# Reading a minibinder interface on OARD1, swap by swap

OARD1 is an ADP-ribose glycohydrolase, an enzyme that removes ADP-ribose from modified proteins. This one comes from the fruit fly family Tephritidae.

Target sequence: MSNCKIKEITGDLFSANEKYSMAHCVAADMRLGKGIAVKFRNKFGQIPRLKQQNVKPGGVAILQDKTRFIYYLVTKQSSWGKPTYQTLHDSLQAMKTHMLKNEVYKLAIPRIGCGLDGLVWQKVKDLLQEVFKDTPIEILVYNYVP

Our starting point is an 88-residue minibinder: DEERKKRRLRRLARKALRIFLERRPDFDIQKFLREASDGYYVEYNGGWFTFEDFVDYLFDMVMDMLEDDPDVDPDLAYSIVEEVVESQ

This is the structural model for those sequences.
């Protein structure tokens, strides 16, 4: 089994090839009112469907977008909360399980858990490498620089 | 009573800011305010956000502290949060 490949790209996450599934971190309250979550809300909508999944911190809410999936990593209870590396780890494991079951091998993400969420990117990157190490999954990390 | 409402909101806004900073001891609010002027994105721990993103974060906390109090004017609450942040 090949190891995952993580590649960092400077650019707009939403310019990624539509064959890539996407993920970002959210709170369980599904406000999606700030940062990159606003773009996900505007592009994919379906907030009531996300809320109906009733996902708790450590899980993942999922929308299908044509032939790809959009993963909403639930890492905190409220929009003003701070995730932990444990809840991020658990959410990533849930996403990985769904990805492998559904043969999803291409993922595009921002620097999840960073910025206002307050996690440190190098530690998050180490976590990504650990969770996905024995998978054939390619992860593109878009570093949005205005 | 308008002044009483403002004092309550300032207390909650300062509490929200304190909670944010206690959870992020490496966050330099003075540096952030200098760099966020003119609407620029500021980097922290590998992520990027604006002054407005920061105020919105604290505003959400204040509104949750208020527990859907129908007497609260959200526009006033937002402006008070913004004022507290800018006074740092």
């Amino acid at each position: 089994m090949s190891n995952c490949k993580i590649k960092e790209i400077t650019g707009d996450l939403f310019s990624a090839n539509e064959k890539y599934s996407m993920a970002h971190c959210v709170a369980a309250d599904m406000r999606l009112g700030k940062g990159i979550a606003v773009k996900f809300r505007n592009k994919f909508g379906q907030i009531p469907r996300l809320k109906q999944q009733n996902v708790k911190p450590g899980g993942v809410a999922i929308l299908q977008d044509k032939t790809r999936f959009i993963y909403y990593l639930v890492t905190k209870q409220s929009s003003w909360g701070k995730p932990t590396y444990q809840t991020l780890h658990d959410s990533l494991q849930a996403m990985k399980t769904h990805m492998l079951k559904n043969e999803v091998y291409k993922l595009a993400i921002p620097r999840i858990g960073c910025g206002l969420d307050g996690l440190v990117w190098q530690k998050v990157k180490d976590l990504l490498q650990e969770v996905f190490k024995d998978t054939p999954i390619e992860i593109l990390v878009y570093n949005y620089v205005p | 009573d308008e002044e009483r409402k403002k004092r309550r909101l300032r207390r909650l806004a300062r509490k929200a800011l304190r909670i944010f900073l206690e959870r992020r001891p490496d966050f330099d609010i003075q540096k952030f305010l200098r760099e966020a002027s003119d609407g620029y994105y500021v980097e922290y721990n590998g992520g990027w956000f604006t002054f407005e993103d920061f105020v919105d974060y604290l505003f959400d906390m204040v509104m949750d502290m208020l527990e859907d109090d129908p007497d609260v004017d959200p526009d006033l609450a937002y402006s008070i949060v913004e004022e507290v942040v800018e006074s740092q």

The target's site is mostly loops. One carries R31 and K34, another S79 through K82, and a third G115 and L116, with Y144 to P146 forming the tail. The binder's third helix faces the first two loops, while its first helix and a pair of strands cover the rest.

Each step makes one or more swaps in the binder and compares the result with the reference, the best design up to that point. All structures and binding effects here are computed rather than measured, so they may be mistaken.

## The third helix against target K34 and W80

Step 1 is M61Y, and with it the binder is predicted to underperform the reference. Tyrosine lies against target W80, as methionine did. Farther off, binder N45 loses target V120 and W121, and binder F49 loses target G115, so the larger ring may shift how the binder sits.

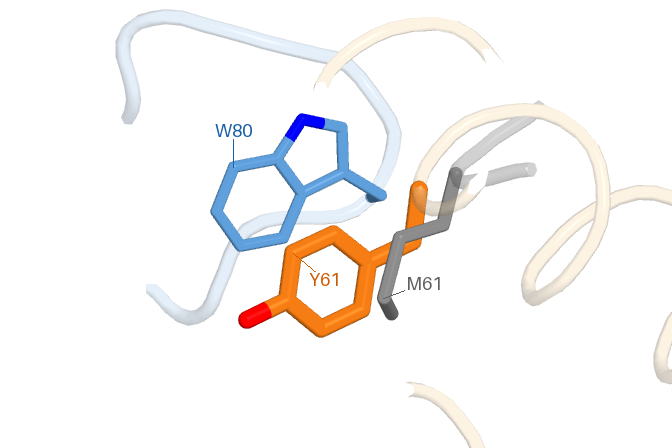
M61Y beside target W80, with the old side chain gray, the new one orange and target residues blue. Dashes in these pictures mark polar contacts in a single prediction; the text counts only contacts that most of the models share.

Step 2 combines F49Y, D60E and M61Q, which shift predicted binding sharply downward. The model cannot place this variant reliably. Originally, F49 rests on target G115 and L116, M61 touches W80, and D60 forms salt bridges with R31 and K34 and a hydrogen bond with S79. Any of the swaps could be responsible.

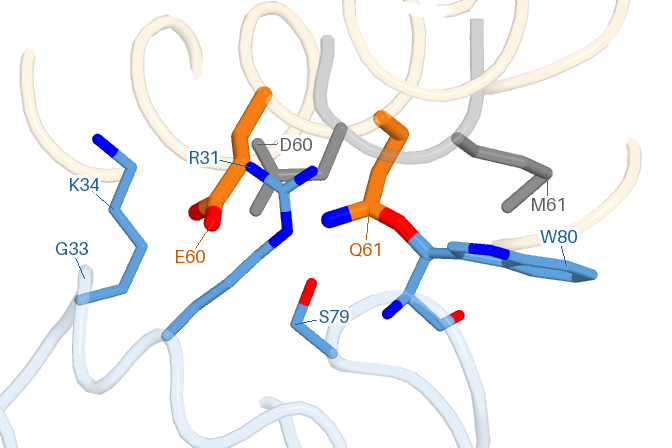
D60E and M61Q near target R31, K34, S79 and W80.

For step 3, Y57L with D64Y, the model expects binding to fall. Leucine still touches target K34, W80 and L116 but cannot make tyrosine's hydrogen bonds to the W80 and G81 backbone. Y64 stays against W80 but gives up aspartate's hydrogen bond to it and the salt bridge with R31. Either polar loss could matter.

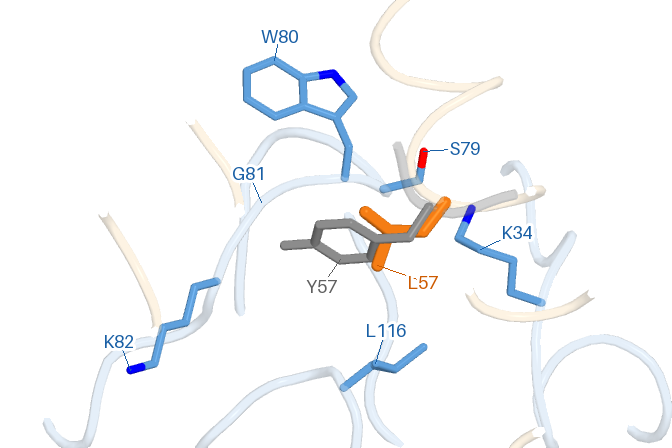
Y57L among target K34, W80, G81 and L116.

Step 4 introduces D56Q, which greatly improves predicted binding and becomes the reference. Aspartate only grazed target K34, whereas the longer, neutral glutamine settles against it. Binder R23 also gains a hydrogen bond to the target's W80 backbone, though D60 loses its salt bridge with R31. An acid near lysine looks ideal, but close packing seems to count for more here.

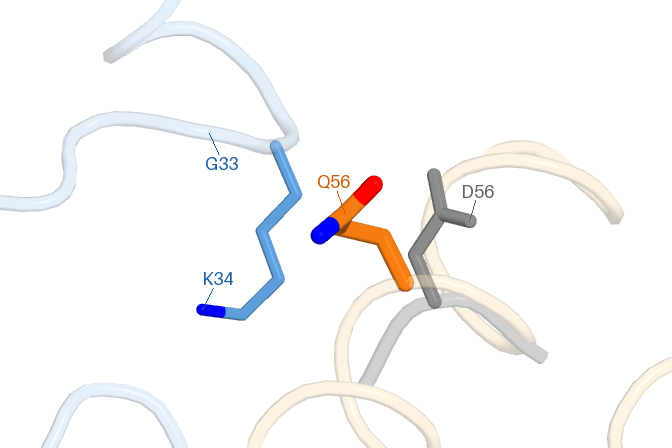
D56Q beside target G33 and K34.

## The strands and the helix beside them

With step 5's N45Y, W48T and D64E, the binder is expected to trail the reference badly, and no trustworthy pose emerges. In the reference, N45 hydrogen-bonds to the backbone of target G118 and W121, W48 covers V145 and P146, and D64 pairs with R31. Threonine offers far less surface than tryptophan, but its effect cannot be separated from the others.

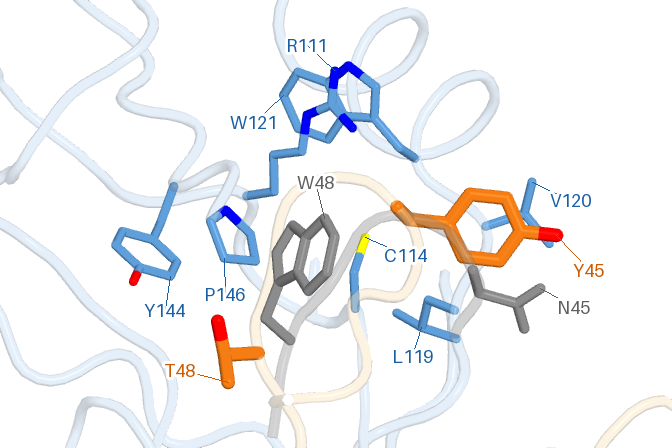
N45Y and W48T, laid onto the earlier design's pose, near target V120, W121, Y144 and P146.

Step 6, D53E alone, pushes predicted binding far down and leaves the placement uncertain. D53 sits against target K34 and hydrogen-bonds to the backbone of G35. Glutamate has the same charge with one more carbon, which suggests that this spot needs aspartate's short reach.

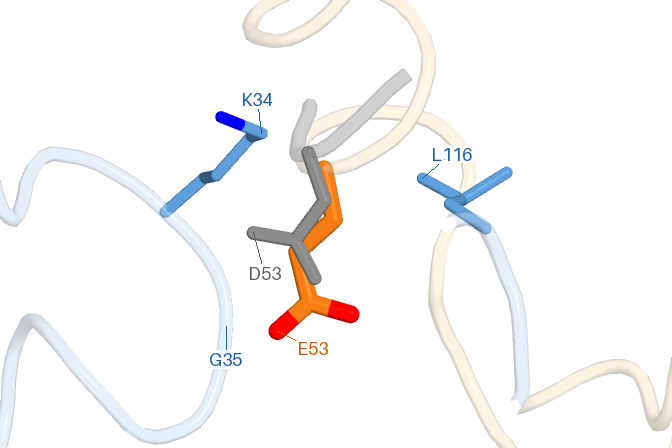
D53E near target K34, G35 and L116.

For step 7, N45S, Y57V and M61Y, the model expects a steep drop and finds no dependable arrangement. Serine shortens the residue that meets target G118 and V120, valine removes the ring and hydroxyl that engage W80, and tyrosine adds bulk nearby. The cause stays unresolved.

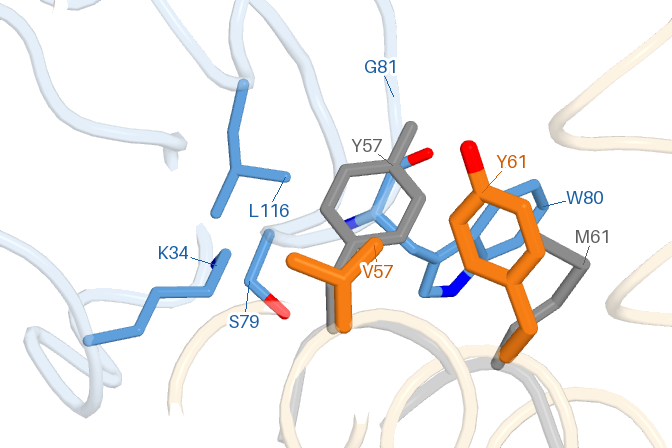
Y57V and M61Y, laid onto the earlier design's pose, near target K34, W80 and L116.

Step 8 brings in Q56A, which impairs predicted binding. Alanine still touches target K34, but the changes elsewhere from step 4 reverse: binder D60 regains R31, and R23 loses its bond to the W80 backbone. Glutamine apparently contributes more than the removal of a charge, perhaps through its extra length.

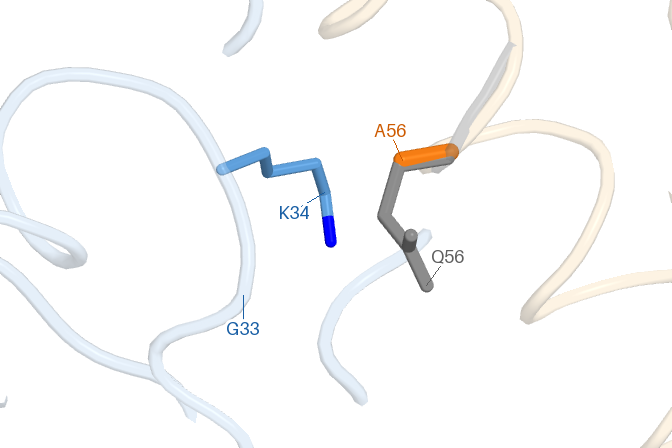
Q56A beside target G33 and K34.

## Along target K82 and the G115 loop

Step 9 is R23K, and a binder carrying it is predicted to fall behind the reference. Lysine keeps the backbone hydrogen bond to target K82 and lies against that residue, but loses arginine's bond to the W80 backbone. That loss may matter in this design, and positive charge alone does not preserve the interaction.

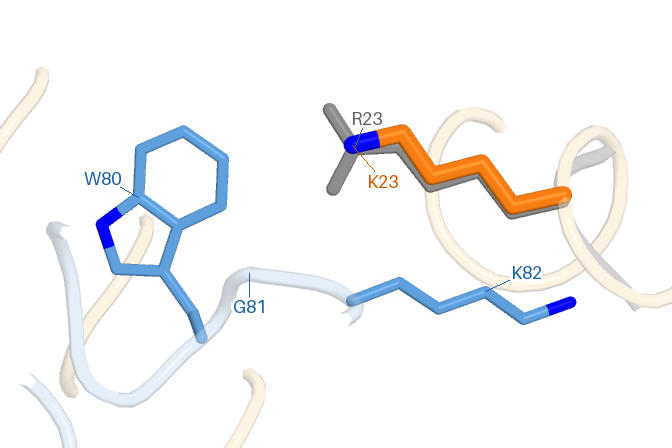
R23K near target W80, G81 and K82.

Step 10, Y44H, leaves predicted binding about where it was, so the reference stands. Histidine keeps the backbone-to-backbone hydrogen bond with target G115 and adds some packing there. Such a bond needs no particular side chain, which may explain the tolerance.

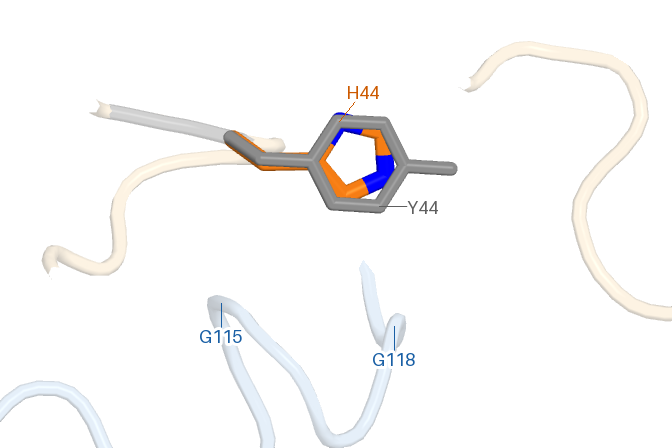
Y44H beside target G115 and G118.

For step 11, R23K, N45Q and G47N, the model expects much weaker binding and cannot settle on a pose. R23K is already unfavorable alone. N45Q lengthens a residue bonded to the target's G118 backbone, and G47N adds a side chain where glycine skims C114 and G115. Crowding is plausible but unproven.

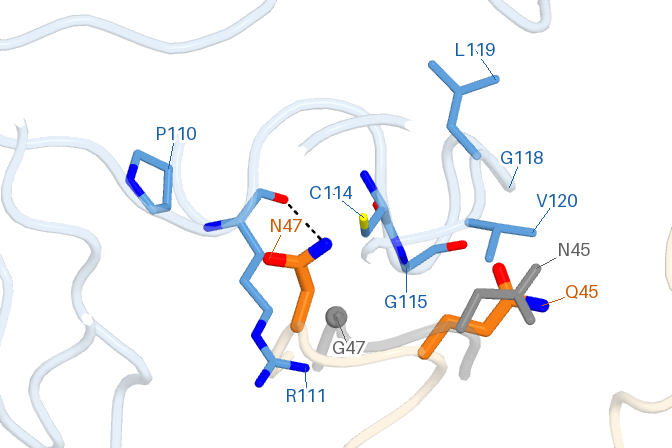
N45Q and G47N near target C114, G115, G118 and V120.

Step 12 introduces R24K, which weakens predicted binding. Lysine retains the hydrogen bond to target L116's backbone and even adds packing. Around it, however, binder R23 loses its bond to K82, Y44 loses its bond to G115, and N45 trades V120 for G115. Arginine may hold this region in better register.

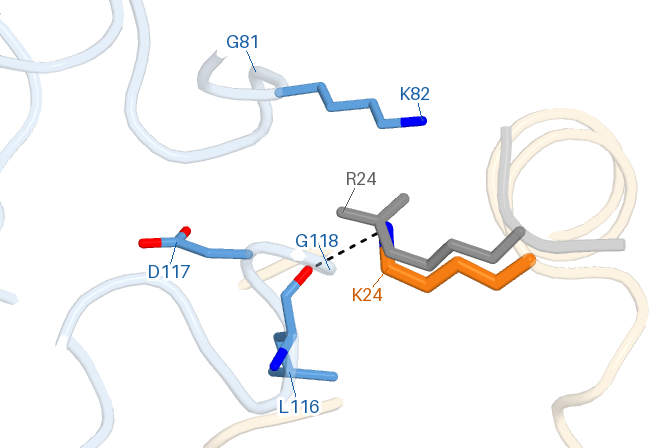
R24K near target K82, L116 and D117.

## Around target W80 and out to the tail

With step 13's Y57H, the binder is predicted to outbind the reference, and it takes over that role. Histidine keeps the packing on target K34, W80 and L116 and the hydrogen bond to W80's backbone, while giving up the one to G81. Binder R24 now touches K82, and R23 loses its bond to W80. The contacts do not clearly explain the gain, though a smaller ring that can still hydrogen-bond may fit better.

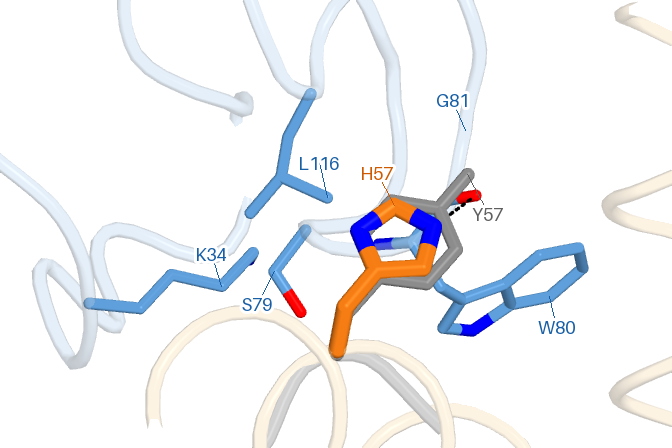
Y57H among target K34, S79, W80 and L116.

Step 14 pairs Y41Q with F54M, leaving computed binding essentially unchanged, and neither is kept. Position 41 moves its contact from target P146 to Y144, and methionine at 54 only brushes L116, as phenylalanine did. Both positions may be forgiving, or their effects may cancel.

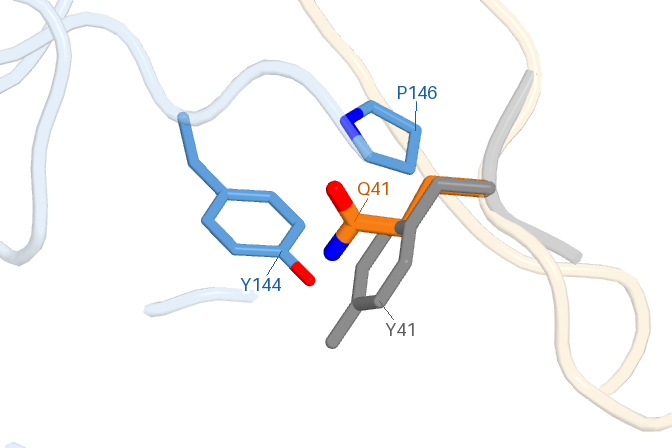
Y41Q beside target Y144 and P146.

For step 15, R23Q with F54L, the model expects binding to rise, and both join the reference. By this point R23 only skims target W80 through K82. Glutamine lies against K82 and restores the backbone hydrogen bond to it, while binder D60 recovers its salt bridge with R31. L54 remains marginal at L116. Neither swap can take the credit alone.

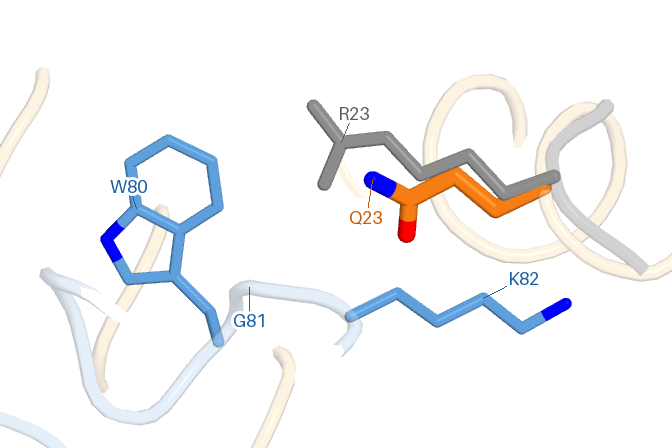
R23Q near target W80, G81 and K82.

Step 16 introduces D1M, M61Y and L76E, which together improve predicted binding and are carried forward. Positions 1 and 76 make no lasting target contact before or after, and Y61 takes methionine's place against target W80. Binder H57 gains a hydrogen bond to the S79 backbone and D60 packs against S79, while W48 loses its bond to N143. M61Y was unfavorable in step 1, so either the changed surroundings suit it or the other swaps outweigh its cost.

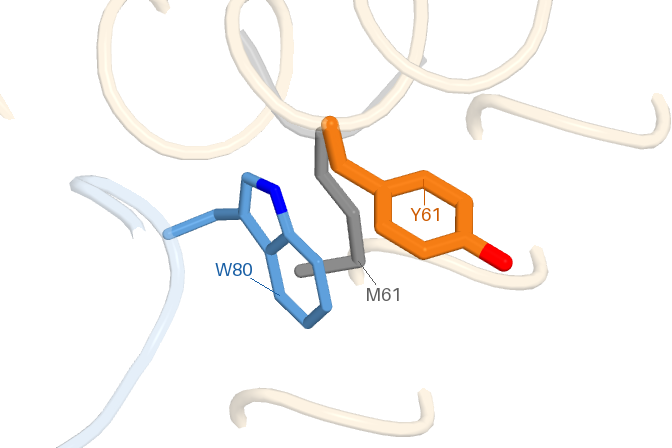
M61Y beside target W80.

Step 17 is Q23R, and with it the binder is expected to track the reference closely, so glutamine stays. Arginine makes the same backbone hydrogen bond and packing with target K82. That cautions against attributing step 15's gain to glutamine alone.

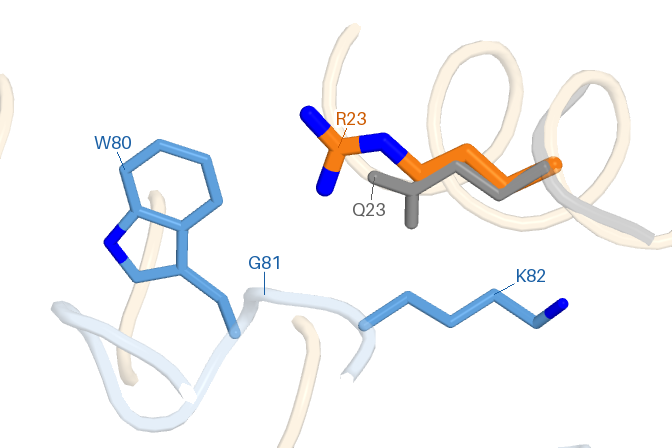
Q23R near target W80, G81 and K82.

## The whole interface

The best design is the one from step 16, carrying D1M, R23Q, F54L, D56Q, Y57H, M61Y and L76E. It is predicted to bind far better than the start, with a confidently modelled interface.

Final sequence: MEERKKRRLRRLARKALRIFLEQRPDFDIQKFLREASDGYYVEYNGGWFTFEDLVQHLFDYVMDMLEDDPDVDPDEAYSIVEEVVESQ

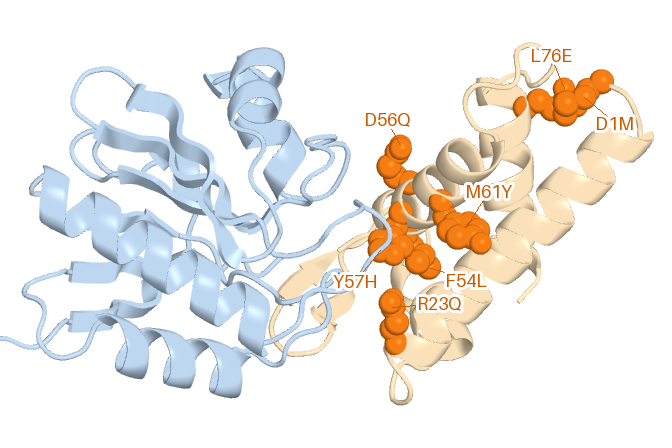
The final complex, with the target pale blue, the binder pale orange and side chains that differ from the start as orange spheres.

## What this target wants

The predictions favor a helix closely fitted to target K34 and W80. That means a short acid at binder position 53, glutamine at 56 rather than aspartate or alanine, and a compact, hydrogen-bonding ring such as histidine at 57. Binder D60 and D64 meet the target's positive R31, with D60 also reaching K34, although neither is tested alone. Tyrosine at 61 appears to depend on context.

Across the rest of the site, the favored design keeps binder F20 and F49 on target L116, R24 and N45 bonded to the backbone of that loop, and W48 across the tail. Of these, only R24 is changed in isolation. Position 23 accepts glutamine or arginine in the final design, and 44 tolerated histidine when tried.

Above all, the predictions caution against assuming that like can replace like. D53E, R23K and R24K each preserve charge, and each lowers predicted binding.